# Fitting a minibinder to an RNA 2',3'-cyclic phosphodiesterase

The binder covers a surface of strands and adjoining loops on the RNA 2',3'-cyclic phosphodiesterase from Streptomycetaceae, where aromatic rings lie among arginines, histidines and small polar side chains. All structures and binding effects here are computed, so read them as predictions rather than measurements.

Target sequence: MRLFAAVLPPPAATVELAAAVAPLHALPGADQLTWTGRAGWHFTLAFYGEVEPETLPELYTRLGRAAHRNGAFQLRLKGGGTFSNRVLWAGASGGLPPMRRLAESAAAAGRRAGVSMEQHRVYTPHLTIARNRTDIDLAPYAAALATFEGQAWRAGELSLVRSNPPQPGVPGARPRYDTLTSWPLGE

Starting binder, a helical chain of 67 residues: MEEYSDEAVALARKIMNNARKRAELEEFARSFGASPDEEALRALFVDELGLTEDEAEALVSLMAELR

Predicted starting complex, target first:
Amino acid sequence: MRLFAAVLPPPAATVELAAAVAPLHALPGADQLTWTGRAGWHFTLAFYGEVEPETLPELYTRLGRAAHRNGAFQLRLKGGGTFSNRVLWAGASGGLPPMRRLAESAAAAGRRAGVSMEQHRVYTPHLTIARNRTDIDLAPYAAALATFEGQAWRAGELSLVRSNPPQPGVPGARPRYDTLTSWPLGE
Amino acid sequence: MEEYSDEAVALARKIMNNARKRAELEEFARSFGASPDEEALRALFVDELGLTEDEAEALVSLMAELR
């Protein structure tokens, strides 16, 4: 299974982001982008890749401990950016130091369970809202998000999510996400 | 030796040009905590860049050729 650890924005935050994203569909070329469905919006903390079934029980145990050792924190959705004209993303502000600590704890949980994980990391949160397989310039899209700022919300859970890759040979297919388990963060 | 479709190779080259260098794609992967090995990179590129398996494999192969 392809797995990752994530923070999931609550419904109220996804409503705010949906309102900010809606006008982007009127921009030139919007219909050529692959838009992430609202139910798939997440901040990846650690990407485990393919995880074997025999590794899963230990990964579950380690993630539960990681969640308990990290306190809840506040986030808000803020701004947008791109990666190499291939990914359009929304940013975050607020409790970034505790979010980085949780991301490092999630990576450590993976390593302790036997998942090969990168050790040299600077975590910067981003929430993917669209992917670009074309030559369309994403800069106007990111600029339209530059003034977006949502209300603060409590990040109180660590989630383990299964990524289901796009179906082969289907143009415009998008990944599907299943939340397998969520753990409350500690105090 | 693996064969990739002409479209997969073309997309992989466009991504490589936009990222400019292998180091930029490796930094992207590091931001997710992903292993630098080829299997992990392929999985990440499918999931986070929305590539097909052929496109992701072509991209990883191009990264291995550049230094």

Each step alters the baseline, meaning the best design so far.

## Step 1: leucine 49 to glutamine

The binder's Leu49, in helix 3, rests against target Phe83. Glutamine here is strongly disfavored by the calculation. No reliable bound arrangement emerges, perhaps because a polar amide suits this aromatic neighbor poorly. Leucine stays.

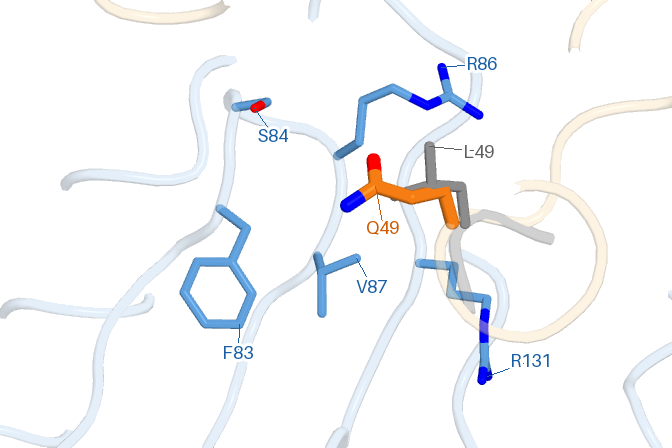
Leucine 49 to glutamine, with the old side chain gray, the new one orange, and target residues including Phe83, Arg86 and Val87 blue. These views use one predicted model apiece and draw its polar contacts as dashes; the text goes by what most predictions agree on, which may be fewer bonds.

## Step 2: alanine 34 to valine

Ala34, in the binder loop between helices 2 and 3, only grazes target Phe47 and Glu118. Valine is predicted to boost binding and joins the baseline. It settles against Phe47, although binder Ser35 loses its packing with target Ser116. The extra methyl groups probably fill space beside the ring.

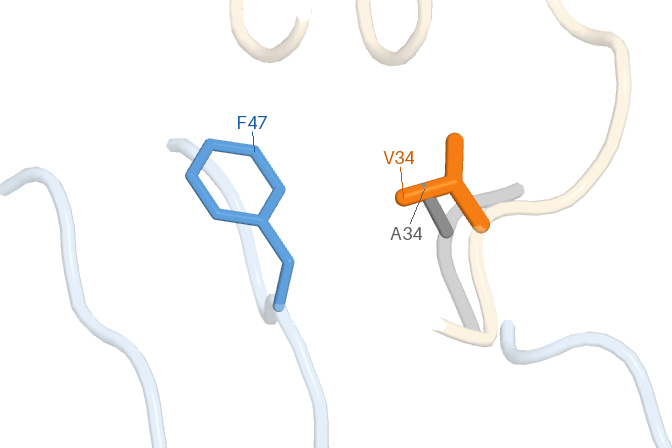
Alanine 34 to valine, beside target Phe47.

## Step 3: lysine 14 to aspartate and leucine 44 to tyrosine

Binder Lys14, in helix 1, forms a salt bridge with target Asp135, while Leu44 in helix 3 leans on target Phe47. The pair of changes is predicted to diminish binding sharply and is dropped. The binder cannot be placed with confidence. Repulsion between aspartates or crowding by tyrosine could be responsible, but this step cannot separate them.

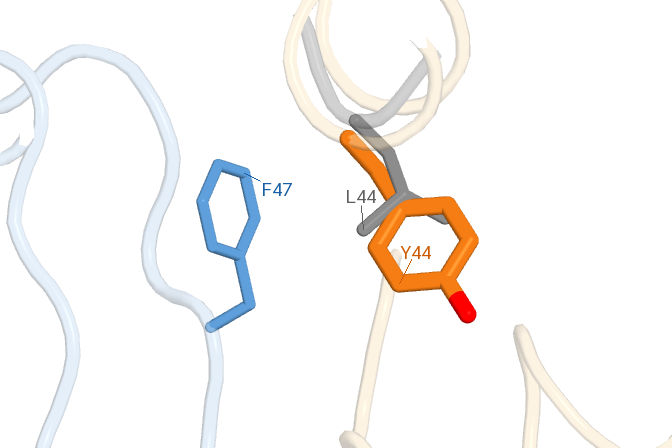
Leucine 44 to tyrosine, beside target Phe47.

## Step 4: valine 46 to isoleucine

On binder helix 3, Val46 brushes target Arg2 and Pro165. The calculation disfavors isoleucine, so valine remains. The larger side chain does pack against Pro165, which leaves the setback unexplained by the contacts.

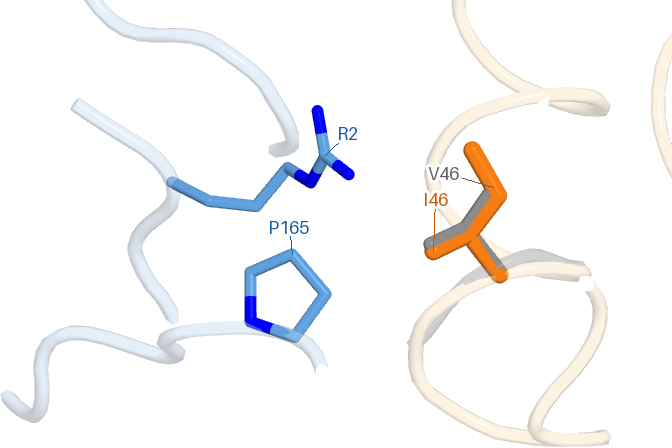
Valine 46 to isoleucine, with target Arg2 and Pro165.

## Step 5: alanine 43 to serine and glutamate 55 to proline

Binder Ala43, in helix 3, sits against target Arg2 and Phe47, and Glu55 in helix 4 pairs with target Arg133. Together the changes are strongly disfavored by the calculation, and neither is kept. No dependable complex results. Proline removes a charge and may distort the helix, while serine adds polarity beside a ring; either could contribute.

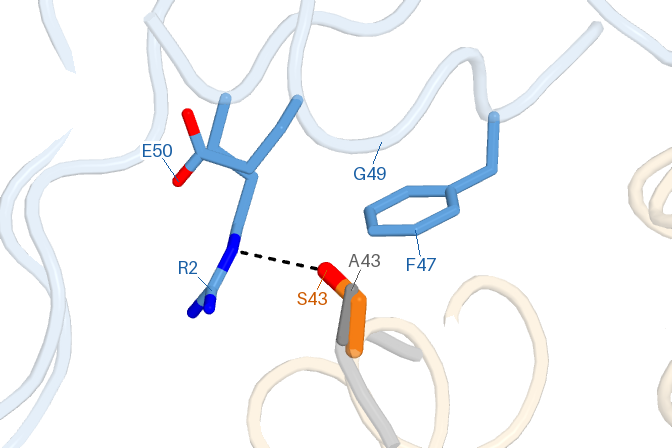
Alanine 43 to serine, with target Arg2, Phe47, Gly49 and Glu50.

## Step 6: leucine 49 to alanine

Alanine replaces the binder's Leu49, which lies against target Phe83. This is predicted to diminish binding greatly, and the baseline stands. Ala49 scarcely reaches target Arg86, Val87 and Arg131. Binder Lys21 and Glu24 gain contacts with target Ser84, but binder Leu25 and Arg30 lose their packing on target Phe83 and Glu118, respectively. A methyl group is probably too small for this space.

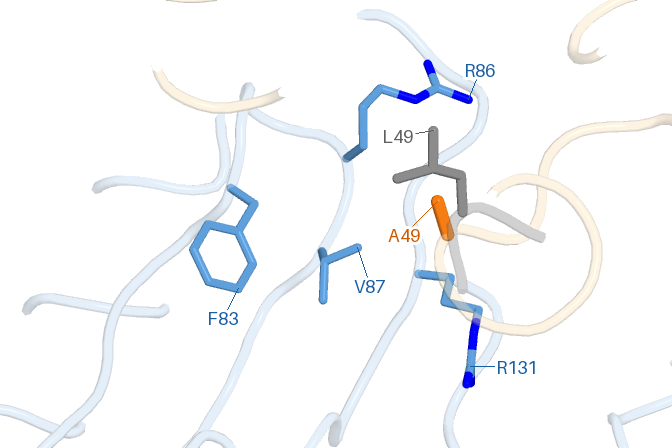
Leucine 49 to alanine, with target Phe83, Arg86, Val87 and Arg131.

## Step 7: phenylalanine 32 to histidine and alanine 43 to glutamine

Phe32, in binder helix 2, packs against target Thr44 and Phe47 and shares a backbone hydrogen bond with the latter. Binder Ala43 touches target Arg2 and Phe47. The calculation favors the combination, and both changes enter the baseline.

Both new residues keep those contacts. His32 adds a backbone hydrogen bond to target Arg121, and Gln43 bonds to the backbone of target Glu50. Elsewhere, binder Lys21 and Glu24 engage target Ser84, while binder Leu25, Arg30 and Asp47 lose contacts with target Phe83, Glu118 and Arg131, respectively. Adding hydrogen bonds while preserving local packing may explain the gain, though neither change can take the credit alone.

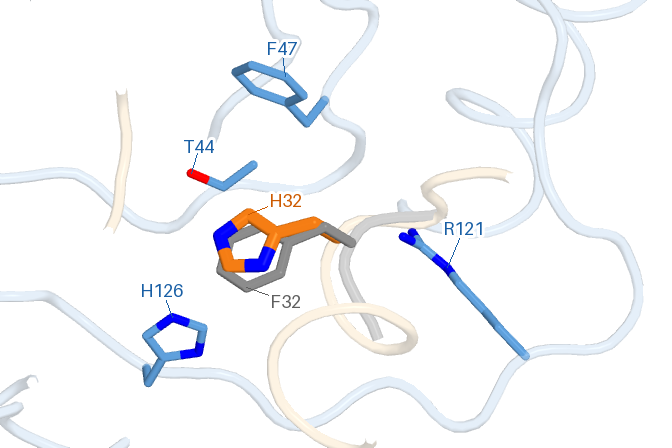
Phenylalanine 32 to histidine, with target Thr44, Phe47, Arg121 and His126.

## Step 8: glutamate 48 to glutamine

Glu48, in binder helix 3, lies on target Phe47 and holds target Arg131 through a salt bridge and a backbone hydrogen bond. Glutamine is predicted to diminish binding severely and is set aside. The binder's placement becomes uncertain. Since the two side chains are similar in shape, the lost negative charge is the likely cause.

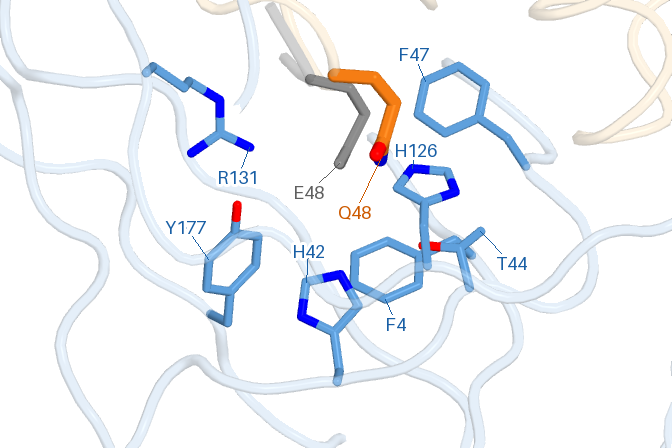
Glutamate 48 to glutamine, among target residues including His42, Phe47 and Arg131.

## Step 9: glutamate 24 to threonine

From binder helix 2, Glu24 contacts target Phe83 and hydrogen bonds to the backbone of target Ser84. The calculation strongly disfavors threonine, so glutamate stays. Thr24 retains the packing but loses the bond, and binder Lys21, Leu25 and Glu27 also lose contacts with this patch. Threonine may be too short to secure it, and a salt bridge gained between binder Glu53 and target Arg2 apparently cannot compensate.

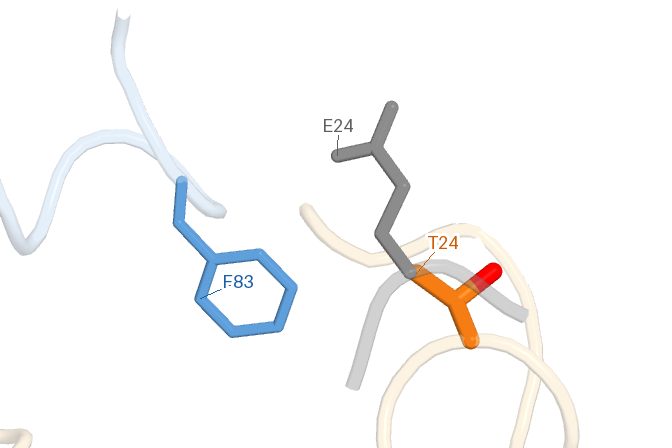
Glutamate 24 to threonine near target Phe83, with the old binder overlaid on the new pose.

## Step 10: glutamate 24 to glutamine

The same binder glutamate, contacting target Phe83 and Ser84, now becomes an amide of similar length. The change is predicted to diminish binding greatly and is discarded. Gln24 merely skims Phe83 and lacks the Ser84 bond. Binder Gly50 gains a backbone hydrogen bond to target Arg133, while binder Ser35 loses packing with target Ser116. Length alone seems insufficient; a carboxylate may accept the backbone's hydrogen bond better.

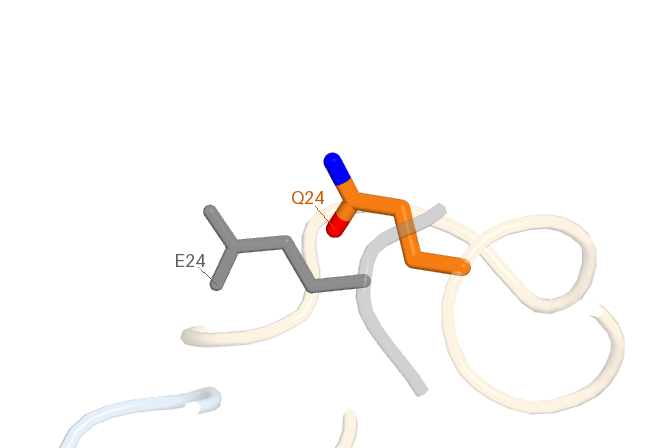
Glutamate 24 to glutamine, with the old binder overlaid on the new pose and no target residue near enough to draw.

## Step 11: lysine 21 to threonine

Binder Lys21, in helix 2, meets target Ser84 through packing and a backbone hydrogen bond. Threonine is disfavored by the calculation, leaving lysine in place. Thr21 makes no consistent target contact, and binder Leu25 and Glu27 lose hydrogen bonds to target Ser84 and Thr124, respectively. These losses seem to outweigh gains elsewhere, including packing of binder Leu25 and Leu49 against target Phe83.

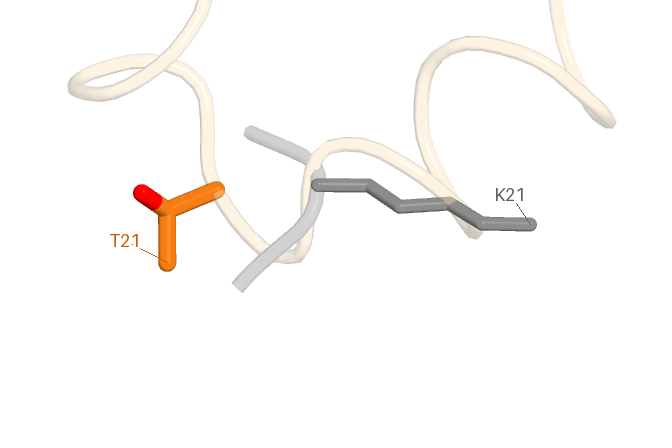
Lysine 21 to threonine, with the old binder overlaid on the new pose and no target residue within drawing range.

## Step 12: leucine 49 to methionine

In the current baseline, binder Leu49 only lightly touches target Arg86, Val87 and Arg131. Methionine is predicted to boost binding and is carried forward. It nestles against Arg86 and Val87. Binder Glu48 trades its salt bridge with target Arg131 for a hydrogen bond to target His42, and binder Phe28 loses its packing on Val87. A long, flexible, nonpolar chain probably supplies the reach alanine lacks without glutamine's polarity.

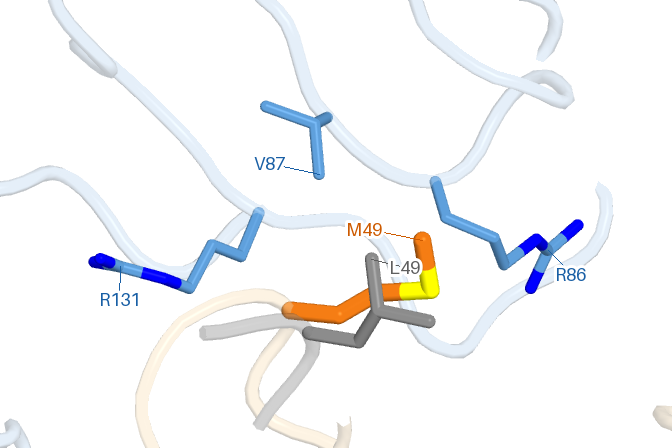
Leucine 49 to methionine, with target Arg86, Val87 and Arg131.

## Step 13: glutamate 24 to aspartate and glutamate 48 to glutamine

Binder Glu24 contacts target Phe83 and Ser84, while binder Glu48 contacts target His42, Phe47 and Arg131. The calculation strongly disfavors this pairing, and the baseline holds. No trustworthy pose is found. Step 8 suggests that glutamine could account for this by itself, so aspartate's effect remains unknown.

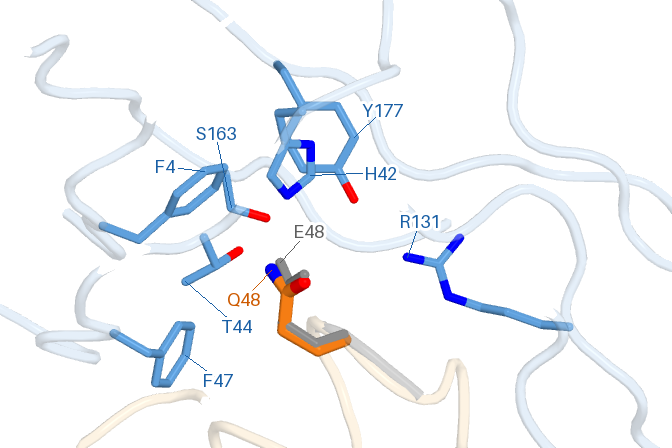
Glutamate 48 to glutamine, with target residues including His42, Phe47, Arg131 and Tyr177.

## Step 14: glutamate 48 to glutamine

Here only binder Glu48 changes, from its position against target His42, Phe47 and Arg131. Glutamine is again predicted to diminish binding steeply and is rejected. With no convincing complex to inspect, the inference is that the charge matters even when the baseline shows no salt bridge there.

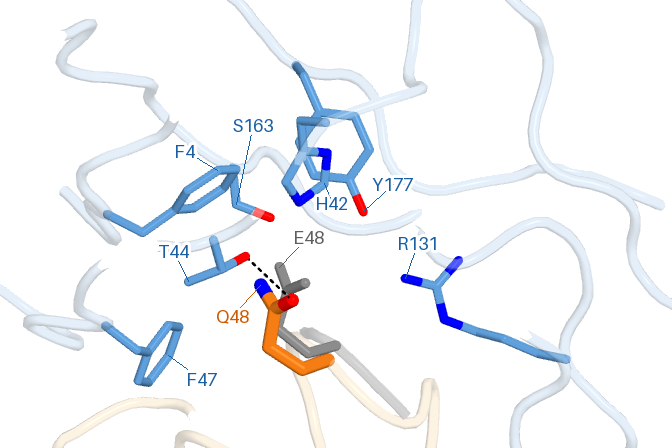
Glutamate 48 to glutamine, surrounded by target residues including Phe4, His42, Phe47 and Arg131.

## Step 15: glutamate 48 to arginine

Arginine reverses the charge of binder Glu48, which bonds to target His42 and Arg131 and rests on target Phe47. It is heavily disfavored by the calculation, and glutamate remains. The binder finds no well-defined position, plausibly because a bulkier, positive side chain fits badly beside Arg131.

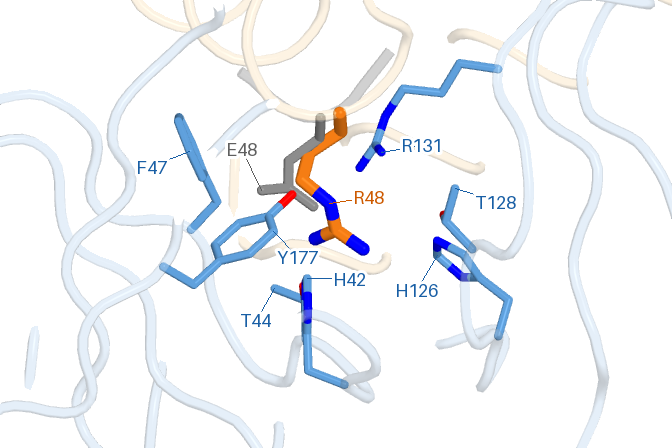
Glutamate 48 to arginine, with the variant overlaid on the earlier pose near target His42, Phe47 and Arg131.

## The resulting design

The best design comes from step 12 and is strongly favored by the calculation over the start. It combines phenylalanine 32 to histidine, alanine 34 to valine, alanine 43 to glutamine and leucine 49 to methionine, and its interface is modeled with confidence.

Final sequence: MEEYSDEAVALARKIMNNARKRAELEEFARSHGVSPDEEALRQLFVDEMGLTEDEAEALVSLMAELR

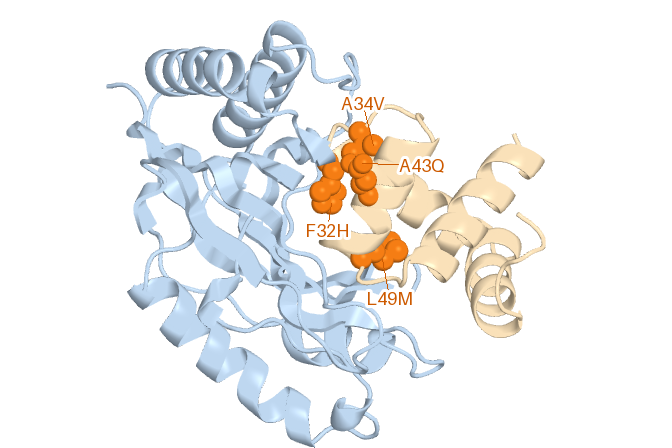
The final complex, with the target pale blue, the binder pale orange and the changed side chains as orange spheres.

## What this target wants

The predictions favor surrounding target Phe47 with binder His32, Val34, Gln43, Leu44, Asp47 and Glu48. Valine suits position 34 better than alanine, while the hydrogen-bonding His32 and Gln43 are supported only as a pair. At binder position 49, they favor a long nonpolar side chain against target Arg86 and Val87.

They also favor glutamate at binder position 48, near target His42 and Arg131, and glutamate at 24 with lysine at 21, against target Ser84. Modeled salt bridges link binder Lys14, Asp47 and Glu55 to target Asp135, Arg2 and Arg133, respectively, though none is tested alone.

In the binder, the predictions argue against neutralizing either Glu24 or Glu48, reversing the charge at 48, making 49 small or polar, and placing threonine at 21 or isoleucine at 46.